Biochemist: The target is the small subunit of exodeoxyribonuclease 7 from Bacillales. The site mixes acidic, basic and greasy side chains, on helices and a loop at the N-terminus. How does a nanobody cover the hydrocarbon while leaving the charges satisfied?

Structural biologist: We can ask that one edit at a time. All the structures and binding effects here are computed, not measured.

Biochemist: The target sequence is: MDKIELLTDDQINALAFEQAIERLENIVDRLESGNVPLEIAIDLFQEGMKLAKRCHKKLENIELKIETLLEEDGEIIKKPFEYEELHKE

The starting nanobody, our first parent sequence, is: QVQLVESGGGLVQAGGSLRLSCAASGRSISTLDMGWFRQAPGKEREFVAAIRWLGGSTYYADSVKGRFTISRDNAKNTVYLQMNSLKPEDTAVYYCAALAVSTTDDFPEEYFDYWGQGTQVTVSS

Predicted structure:
Amino acid sequence: MDKIELLTDDQINALAFEQAIERLENIVDRLESGNVPLEIAIDLFQEGMKLAKRCHKKLENIELKIETLLEEDGEIIKKPFEYEELHKE
Amino acid sequence: QVQLVESGGGLVQAGGSLRLSCAASGRSISTLDMGWFRQAPGKEREFVAAIRWLGGSTYYADSVKGRFTISRDNAKNTVYLQMNSLKPEDTAVYYCAALAVSTTDDFPEEYFDYWGQGTQVTVSS
Repeated sequence: MDKIELLTDDQINALAFEQAIERLENIVDRLESGNVPLEIAIDLFQEGMKLAKRCHKKLENIELKIETLLEEDGEIIKKPFEYEELHKE
Repeated sequence: QVQLVESGGGLVQAGGSLRLSCAASGRSISTLDMGWFRQAPGKEREFVAAIRWLGGSTYYADSVKGRFTISRDNAKNTVYLQMNSLKPEDTAVYYCAALAVSTTDDFPEEYFDYWGQGTQVTVSS
């Protein structure tokens, strides 16, 4: 395989969460097959790291929103505090 | 990991139409490039059509341009090949295939990661 088409940072940032996970799985499968020249494998690994980081950030944001919602009951104290959300008992 | 199963093949008269389906299971096709290849008796397998997952661009062999249309339905995890104005030369076993990481210019068959079992299309004169 002479050339593969990597995603740009903008394309990665535009992916839906589920698509980012699926793309990460595709990259892992290709790397595990072992049928990839070293320089292509490095590029795929770097894209995989960017995808993983984006997925992690989206999960963190979801966790913060859930904690903020639960704070209204006073049963669970949420940290950290989200800047843009209004939260009242 | 991805299993592909073609259906919709059969016998059709020249000038007729047929729609092939490729049902995927195991994983979603939403980030896979999907393609169709065909192999006539005694000939090498040849590229027919492909559709990119990102942007949805479609590609066709010259012999089928204007007559065949590839499409995908990610919600049904299925790829289609609408074949119109069929000719006896279109007689072949048609294979669905998937490419996990896109290639830049073309769709060399040796780079496709997953293949279906094929479905027979026979066009009579």

Numbering is sequential along each chain, with no antibody scheme. Binder A100, in CDR3, rests against target N26. Is A100L predicted to strengthen or weaken the complex?

Structural biologist: To strengthen it, so L100 joins the parent sequence. Leucine keeps N26 and also reaches target D29 and R30, though binder S28 loses its hydrogen bond to target E22. The longer side chain probably covers helix surface that a methyl group leaves exposed.

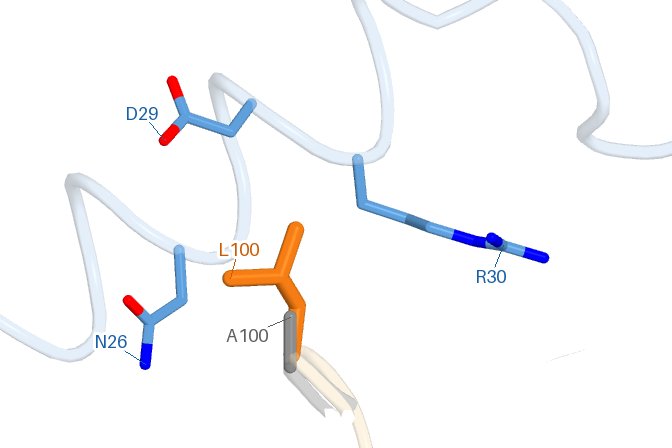
A100L beside target N26, D29 and R30, with the old side chain gray, the new one orange and target residues blue. Dashes in these pictures mark polar contacts in a single prediction; the text goes by what most predictions agree on, which may be fewer bonds.

Biochemist: Binder T103, in CDR3, only grazes target K3, I4 and E5. What affinity change is expected for T103V?

Structural biologist: None to speak of, so T103 stays. Valine grazes the same residues. Trading a hydroxyl for a methyl presumably matters little with so little contact.

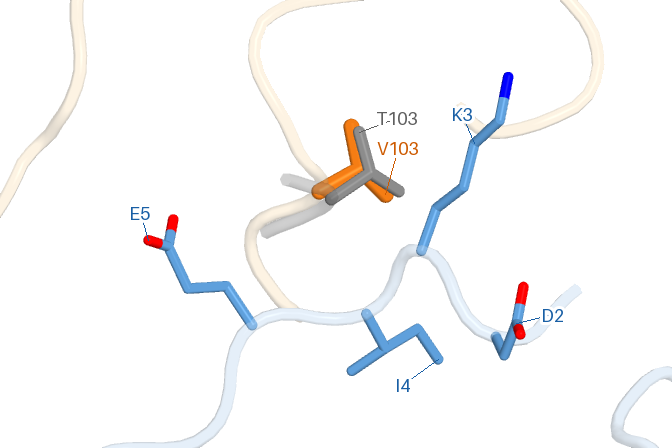
T103V with target D2, K3, I4 and E5.

Biochemist: Binder L100 lies against target N26, D29 and R30. Is the L100Y variant predicted to bind less well than the parent sequence?

Structural biologist: Yes, far weaker binding is predicted, and leucine stays. Tyrosine keeps N26 and D29 and gains a backbone hydrogen bond with target R23, but loses R30. Binder V101 also loses R30, while binder T31 loses its packing on target E22 and its backbone hydrogen bond with N26. The ring seems too bulky, unseating its neighbors.

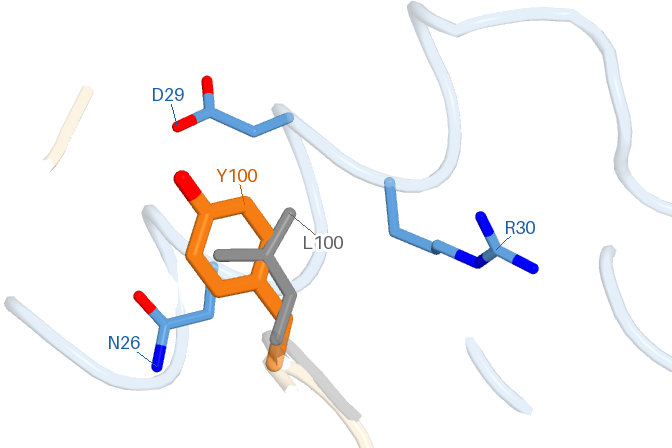
L100Y with target N26, D29 and R30.

Biochemist: Binder S30, in CDR1, hydrogen-bonds to target E22. True or false: S30D is predicted to favor binding.

Structural biologist: False; predicted binding is about the same, and serine remains. Aspartate hydrogen-bonds to target Q19 instead, but puts a negative charge near E22. Gain and cost may cancel.

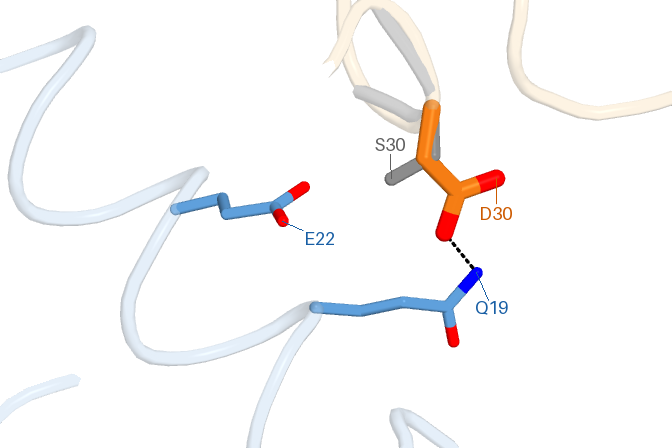
S30D with target Q19 and E22.

Biochemist: Binder Y114, in CDR3, just brushes target D29. Is Y114A predicted to be deleterious to binding?

Structural biologist: No, it is neutral, and is not kept. Alanine makes no lasting contact with the target, which suggests the ring contributes little to the interface.

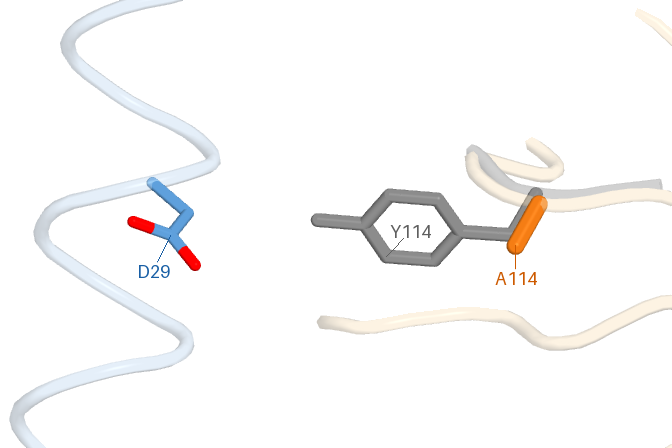
Y114A with target D29.

Biochemist: Binder Y111, also in CDR3, makes only glancing contact with target D2 and R30 in this parent sequence. Good or bad for predicted binding: Y111P?

Structural biologist: Neither, so tyrosine stays. Proline has no persistent target contact, and the interface shifts. Binder V101 swaps target I4 and L44 for N26 and I27, binder W53 gains target R23, and binder S102 loses its backbone hydrogen bond with target E5. These changes may offset one another.

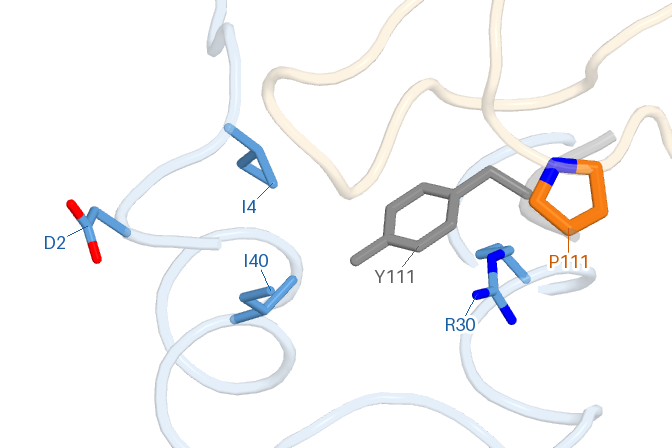
Y111P with target D2, I4, R30 and I40.

Biochemist: Binder R27, in CDR1, hydrogen-bonds to target N26 and forms a salt bridge with target D29. Does R27K strengthen or weaken the modelled complex?

Structural biologist: It strengthens it, and K27 enters the parent sequence. Lysine makes the same hydrogen bond and the same salt bridge, so the contacts do not explain the gain.

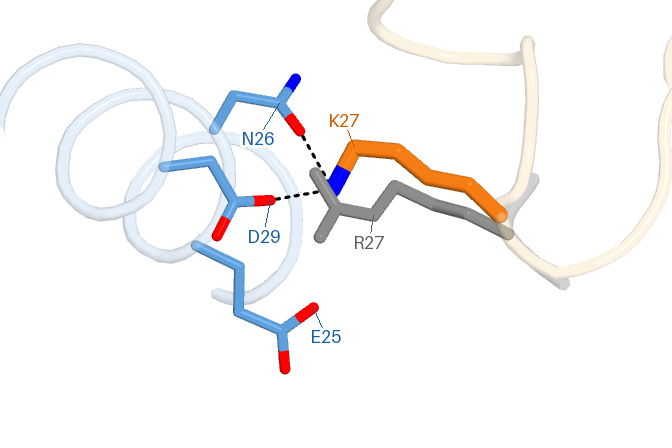
R27K with target E25, N26 and D29.

Biochemist: With K27 in place, binder L100 still covers target N26, D29 and R30. What affinity change is expected for the reversion L100A?

Structural biologist: A decrease, so L100 remains. Alanine touches only N26, adding a backbone hydrogen bond there. Elsewhere, binder T103 and Y111 gain target K3, and Y111 leaves target M1. Taken with the tyrosine variant, this suggests that position 100 needs enough length to reach D29 and R30 without the bulk of a ring.

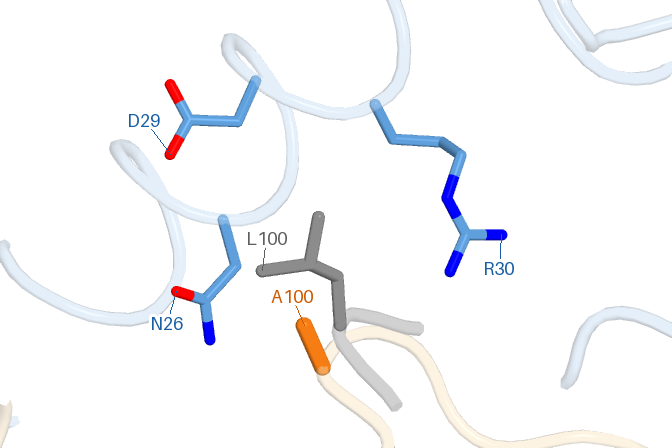
L100A with target N26, D29 and R30.

Biochemist: Binder Y111 now sits against target M1. Is the Y111H variant expected to bind less well than the parent sequence?

Structural biologist: No, comparable binding is expected, and the edit is dropped. Histidine packs against target D2 and hydrogen-bonds to it, while binder D105 comes close to that same negative charge. Repulsion may cancel the new bond, or this position may simply matter little.

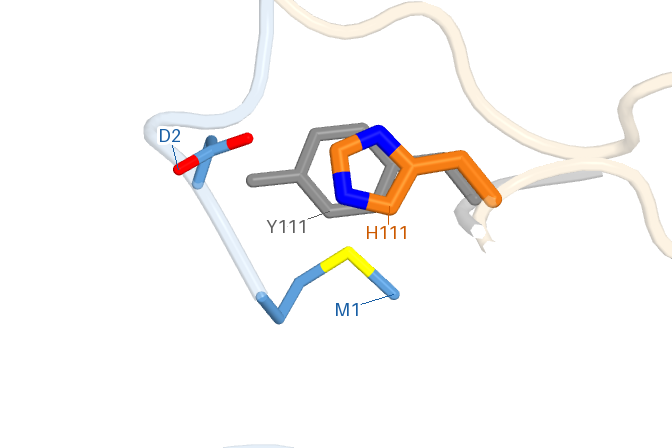
Y111H with target M1 and D2.

Biochemist: Binder L54, in CDR2, leans on target Q11. True or false: L54F is predicted to favor binding.

Structural biologist: False; it is predicted to disfavor binding, so leucine stays. Phenylalanine keeps Q11 and adds target L15, so lost contact is not the explanation. Perhaps the rigid ring fits awkwardly, a reminder that touching more residues need not help.

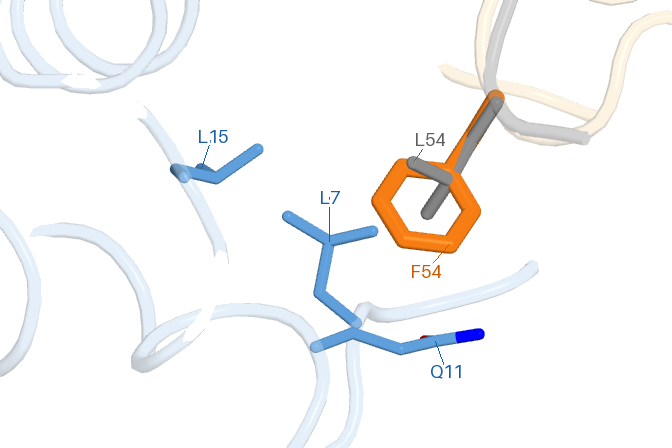
L54F with target L7, Q11 and L15.

Biochemist: Binder V101, in CDR3, nestles among target I4, R30 and L44. Is V101R expected to be deleterious?

Structural biologist: Yes, severely, and it is discarded. The variant has no reliable modelled placement, so I cannot describe new contacts. Plausibly, a long, charged side chain suits neither the hydrocarbon of I4 and L44 nor the positive charge of R30.

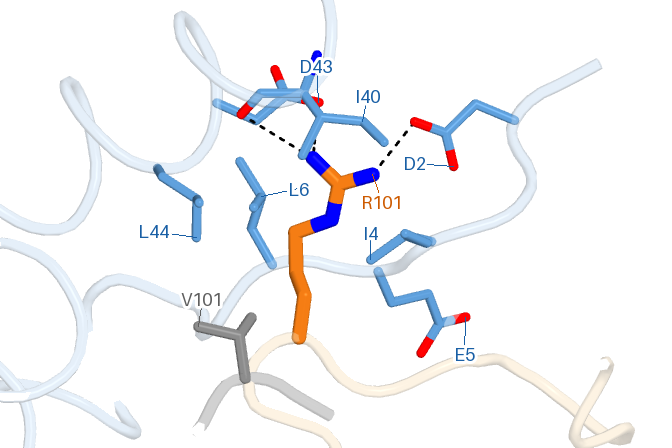
V101R with target D2, I4, E5, L6, I40, D43 and L44.

Biochemist: Binder T104, in CDR3, lies against target E5. Good or bad for predicted binding: T104P?

Structural biologist: Good, and P104 is carried forward. Proline packs against target K3 and I4. Its ring offers a nonpolar surface and restricts the backbone, which may steady CDR3 alongside the target's N-terminal stretch.

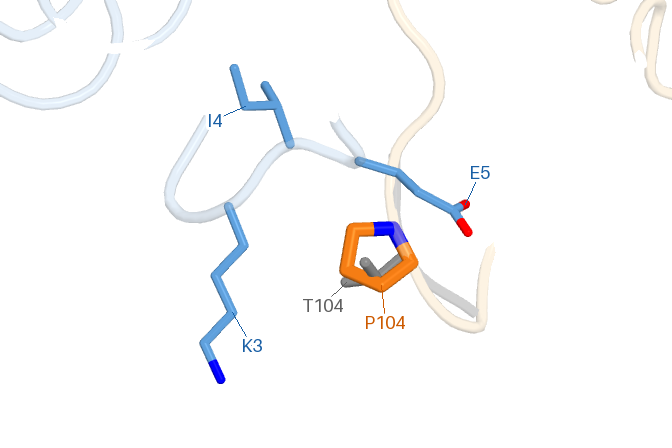
T104P with target K3, I4 and E5.

Biochemist: Back to binder L54, still against target Q11. Is L54I predicted to strengthen or weaken the complex?

Structural biologist: Neither, so L54 remains. Isoleucine keeps Q11 and adds target L7, and binder L100 gains a backbone hydrogen bond with target R23. The position appears to accept either aliphatic isomer more readily than a phenyl ring.

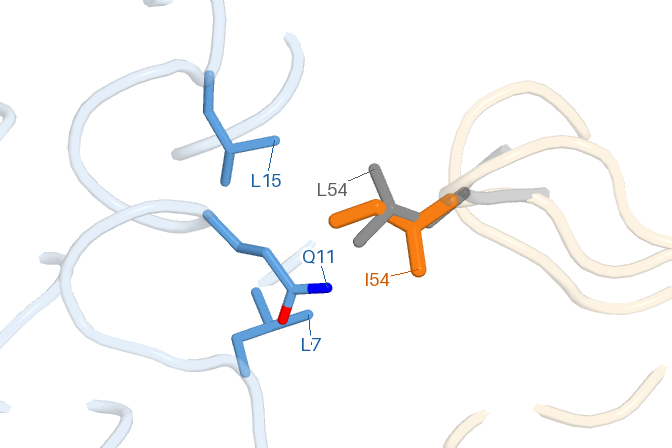
L54I with target L7, Q11 and L15.

Biochemist: In the current parent sequence, binder Y111 touches target M1 and hydrogen-bonds to the backbone of target D2. What affinity change is expected for Y111L?

Structural biologist: Essentially none, and tyrosine is retained. Leucine keeps M1 but loses the hydrogen bond. With proline and histidine also neutral, I infer that little depends on this side chain.

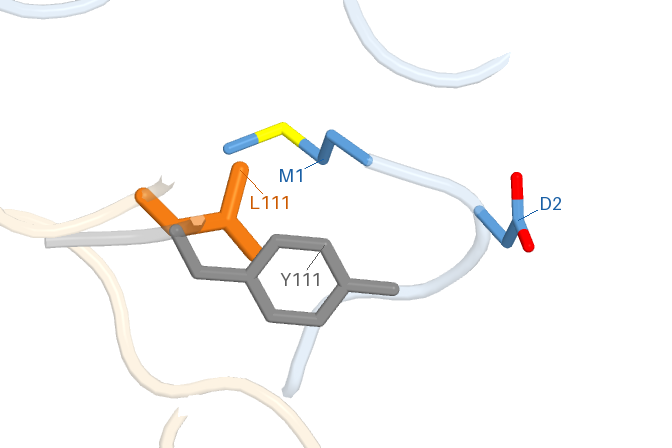
Y111L with target M1 and D2.

Biochemist: Binder V101 still contacts target I4, R30 and L44. Is the V101I variant predicted to bind less well than the parent sequence?

Structural biologist: No, better binding is predicted, and I101 is adopted. Isoleucine holds all those contacts and adds target I27. The extra carbon probably fills spare room in a largely hydrophobic pocket while preserving valine's branched shape.

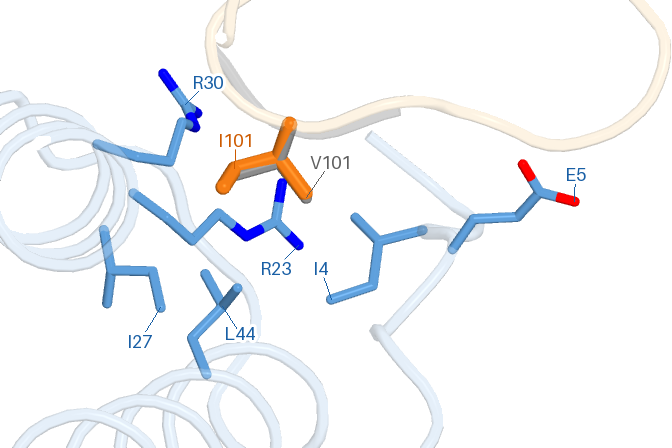
V101I with target I4, E5, R23, I27, R30 and L44.

Biochemist: Binder S30 still hydrogen-bonds to target E22. True or false: in this newer parent sequence, S30D is predicted to favor binding.

Structural biologist: False; predicted binding again changes little, and serine stays. Aspartate sits near the like charge of E22, this time without a bond to target Q19, and binder Y111 loses its hydrogen bond to the backbone of target D2. The contacts do not explain why this costs so little. The position may just be tolerant, which makes my earlier idea of cancellation less convincing.

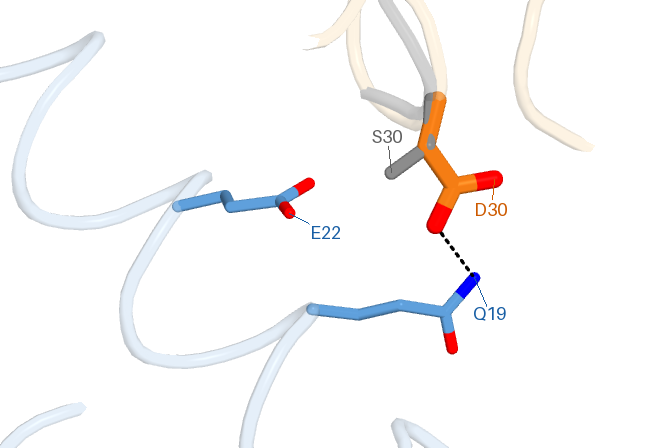
S30D with target Q19 and E22.

Biochemist: Binder I101 is in contact with target I4, I27, R30 and L44. Is I101P predicted to be deleterious?

Structural biologist: Yes, strongly, so isoleucine stays. No trustworthy binding geometry emerges. Proline is nonpolar, but it probably cannot reach as far into the pocket, and it may distort the backbone next to binder S102, which pairs with target E5.

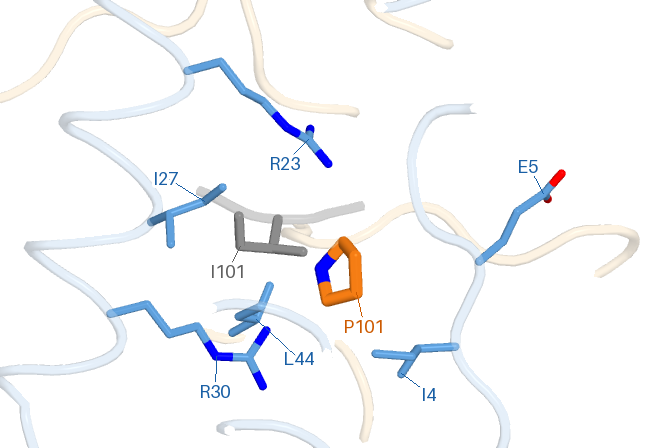
I101P with target I4, E5, R23, I27, R30 and L44.

Biochemist: Binder I101 has target R30 on hand, as well as I4, I27 and L44. Good or bad for predicted binding: I101E?

Structural biologist: Very bad, and I101 remains. Again the model cannot place the binder with confidence. Glutamate could in principle pair with R30, but stripping water from a carboxylate among aliphatic side chains likely costs more. Arginine fares badly here too, so the pocket seems to resist either charge.

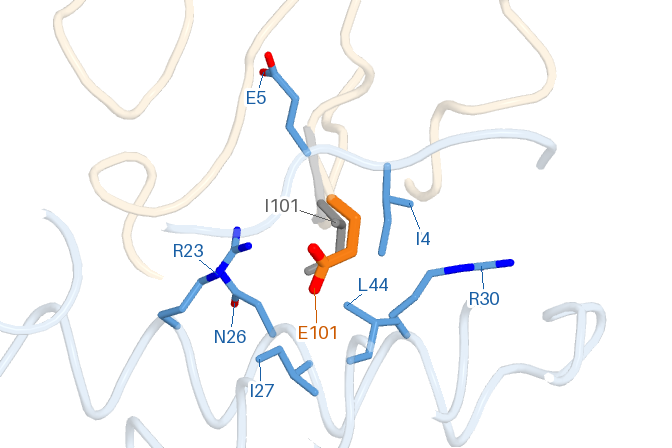
I101E laid onto the earlier design's pose, with target I4, E5, R23, N26, I27, R30 and L44.

Biochemist: Which design comes out best overall?

Structural biologist: The one carrying R27K, A100L, V101I and T104P. It is predicted to bind far better than the start, with a confidently modelled interface.

Its sequence is: QVQLVESGGGLVQAGGSLRLSCAASGKSISTLDMGWFRQAPGKEREFVAAIRWLGGSTYYADSVKGRFTISRDNAKNTVYLQMNSLKPEDTAVYYCAALLISTPDDFPEEYFDYWGQGTQVTVSS

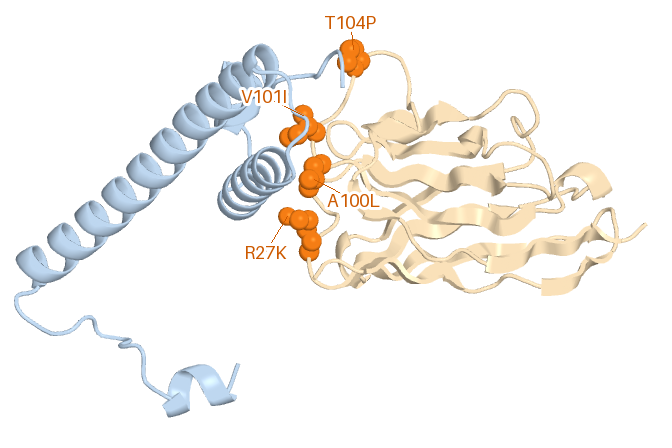
The final complex, with the target pale blue, the binder pale orange and side chains that differ from the start as orange spheres.

Biochemist: So what does this target want from a binder?

Structural biologist: Above all, the predictions favor well-sized nonpolar side chains in CDR3. Binder position 101 wants a branched aliphatic residue, preferably isoleucine, against target I4, I27, R30 and L44. Position 100 prefers leucine across target N26, D29 and R30, and position 104 prefers proline to threonine along target K3, I4 and E5. In CDR1, lysine is favored over arginine at 27, paired with target D29.

Other modelled contacts surround these, though no edit tests them directly. Binder S102 pairs with the backbone of target E5, and binder D113 forms a salt bridge with target R30. Binder S28 and T31 hydrogen-bond to target E22 and N26 respectively, and binder W53 covers target L7 and L15.

Binder positions 30, 103, 111 and 114 tolerate the edits tried without gaining from them, and 54 accepts leucine or isoleucine. The predictions argue against phenylalanine at 54 and alanine at 100, and most strongly against tyrosine at 100 and either a charge or proline at 101.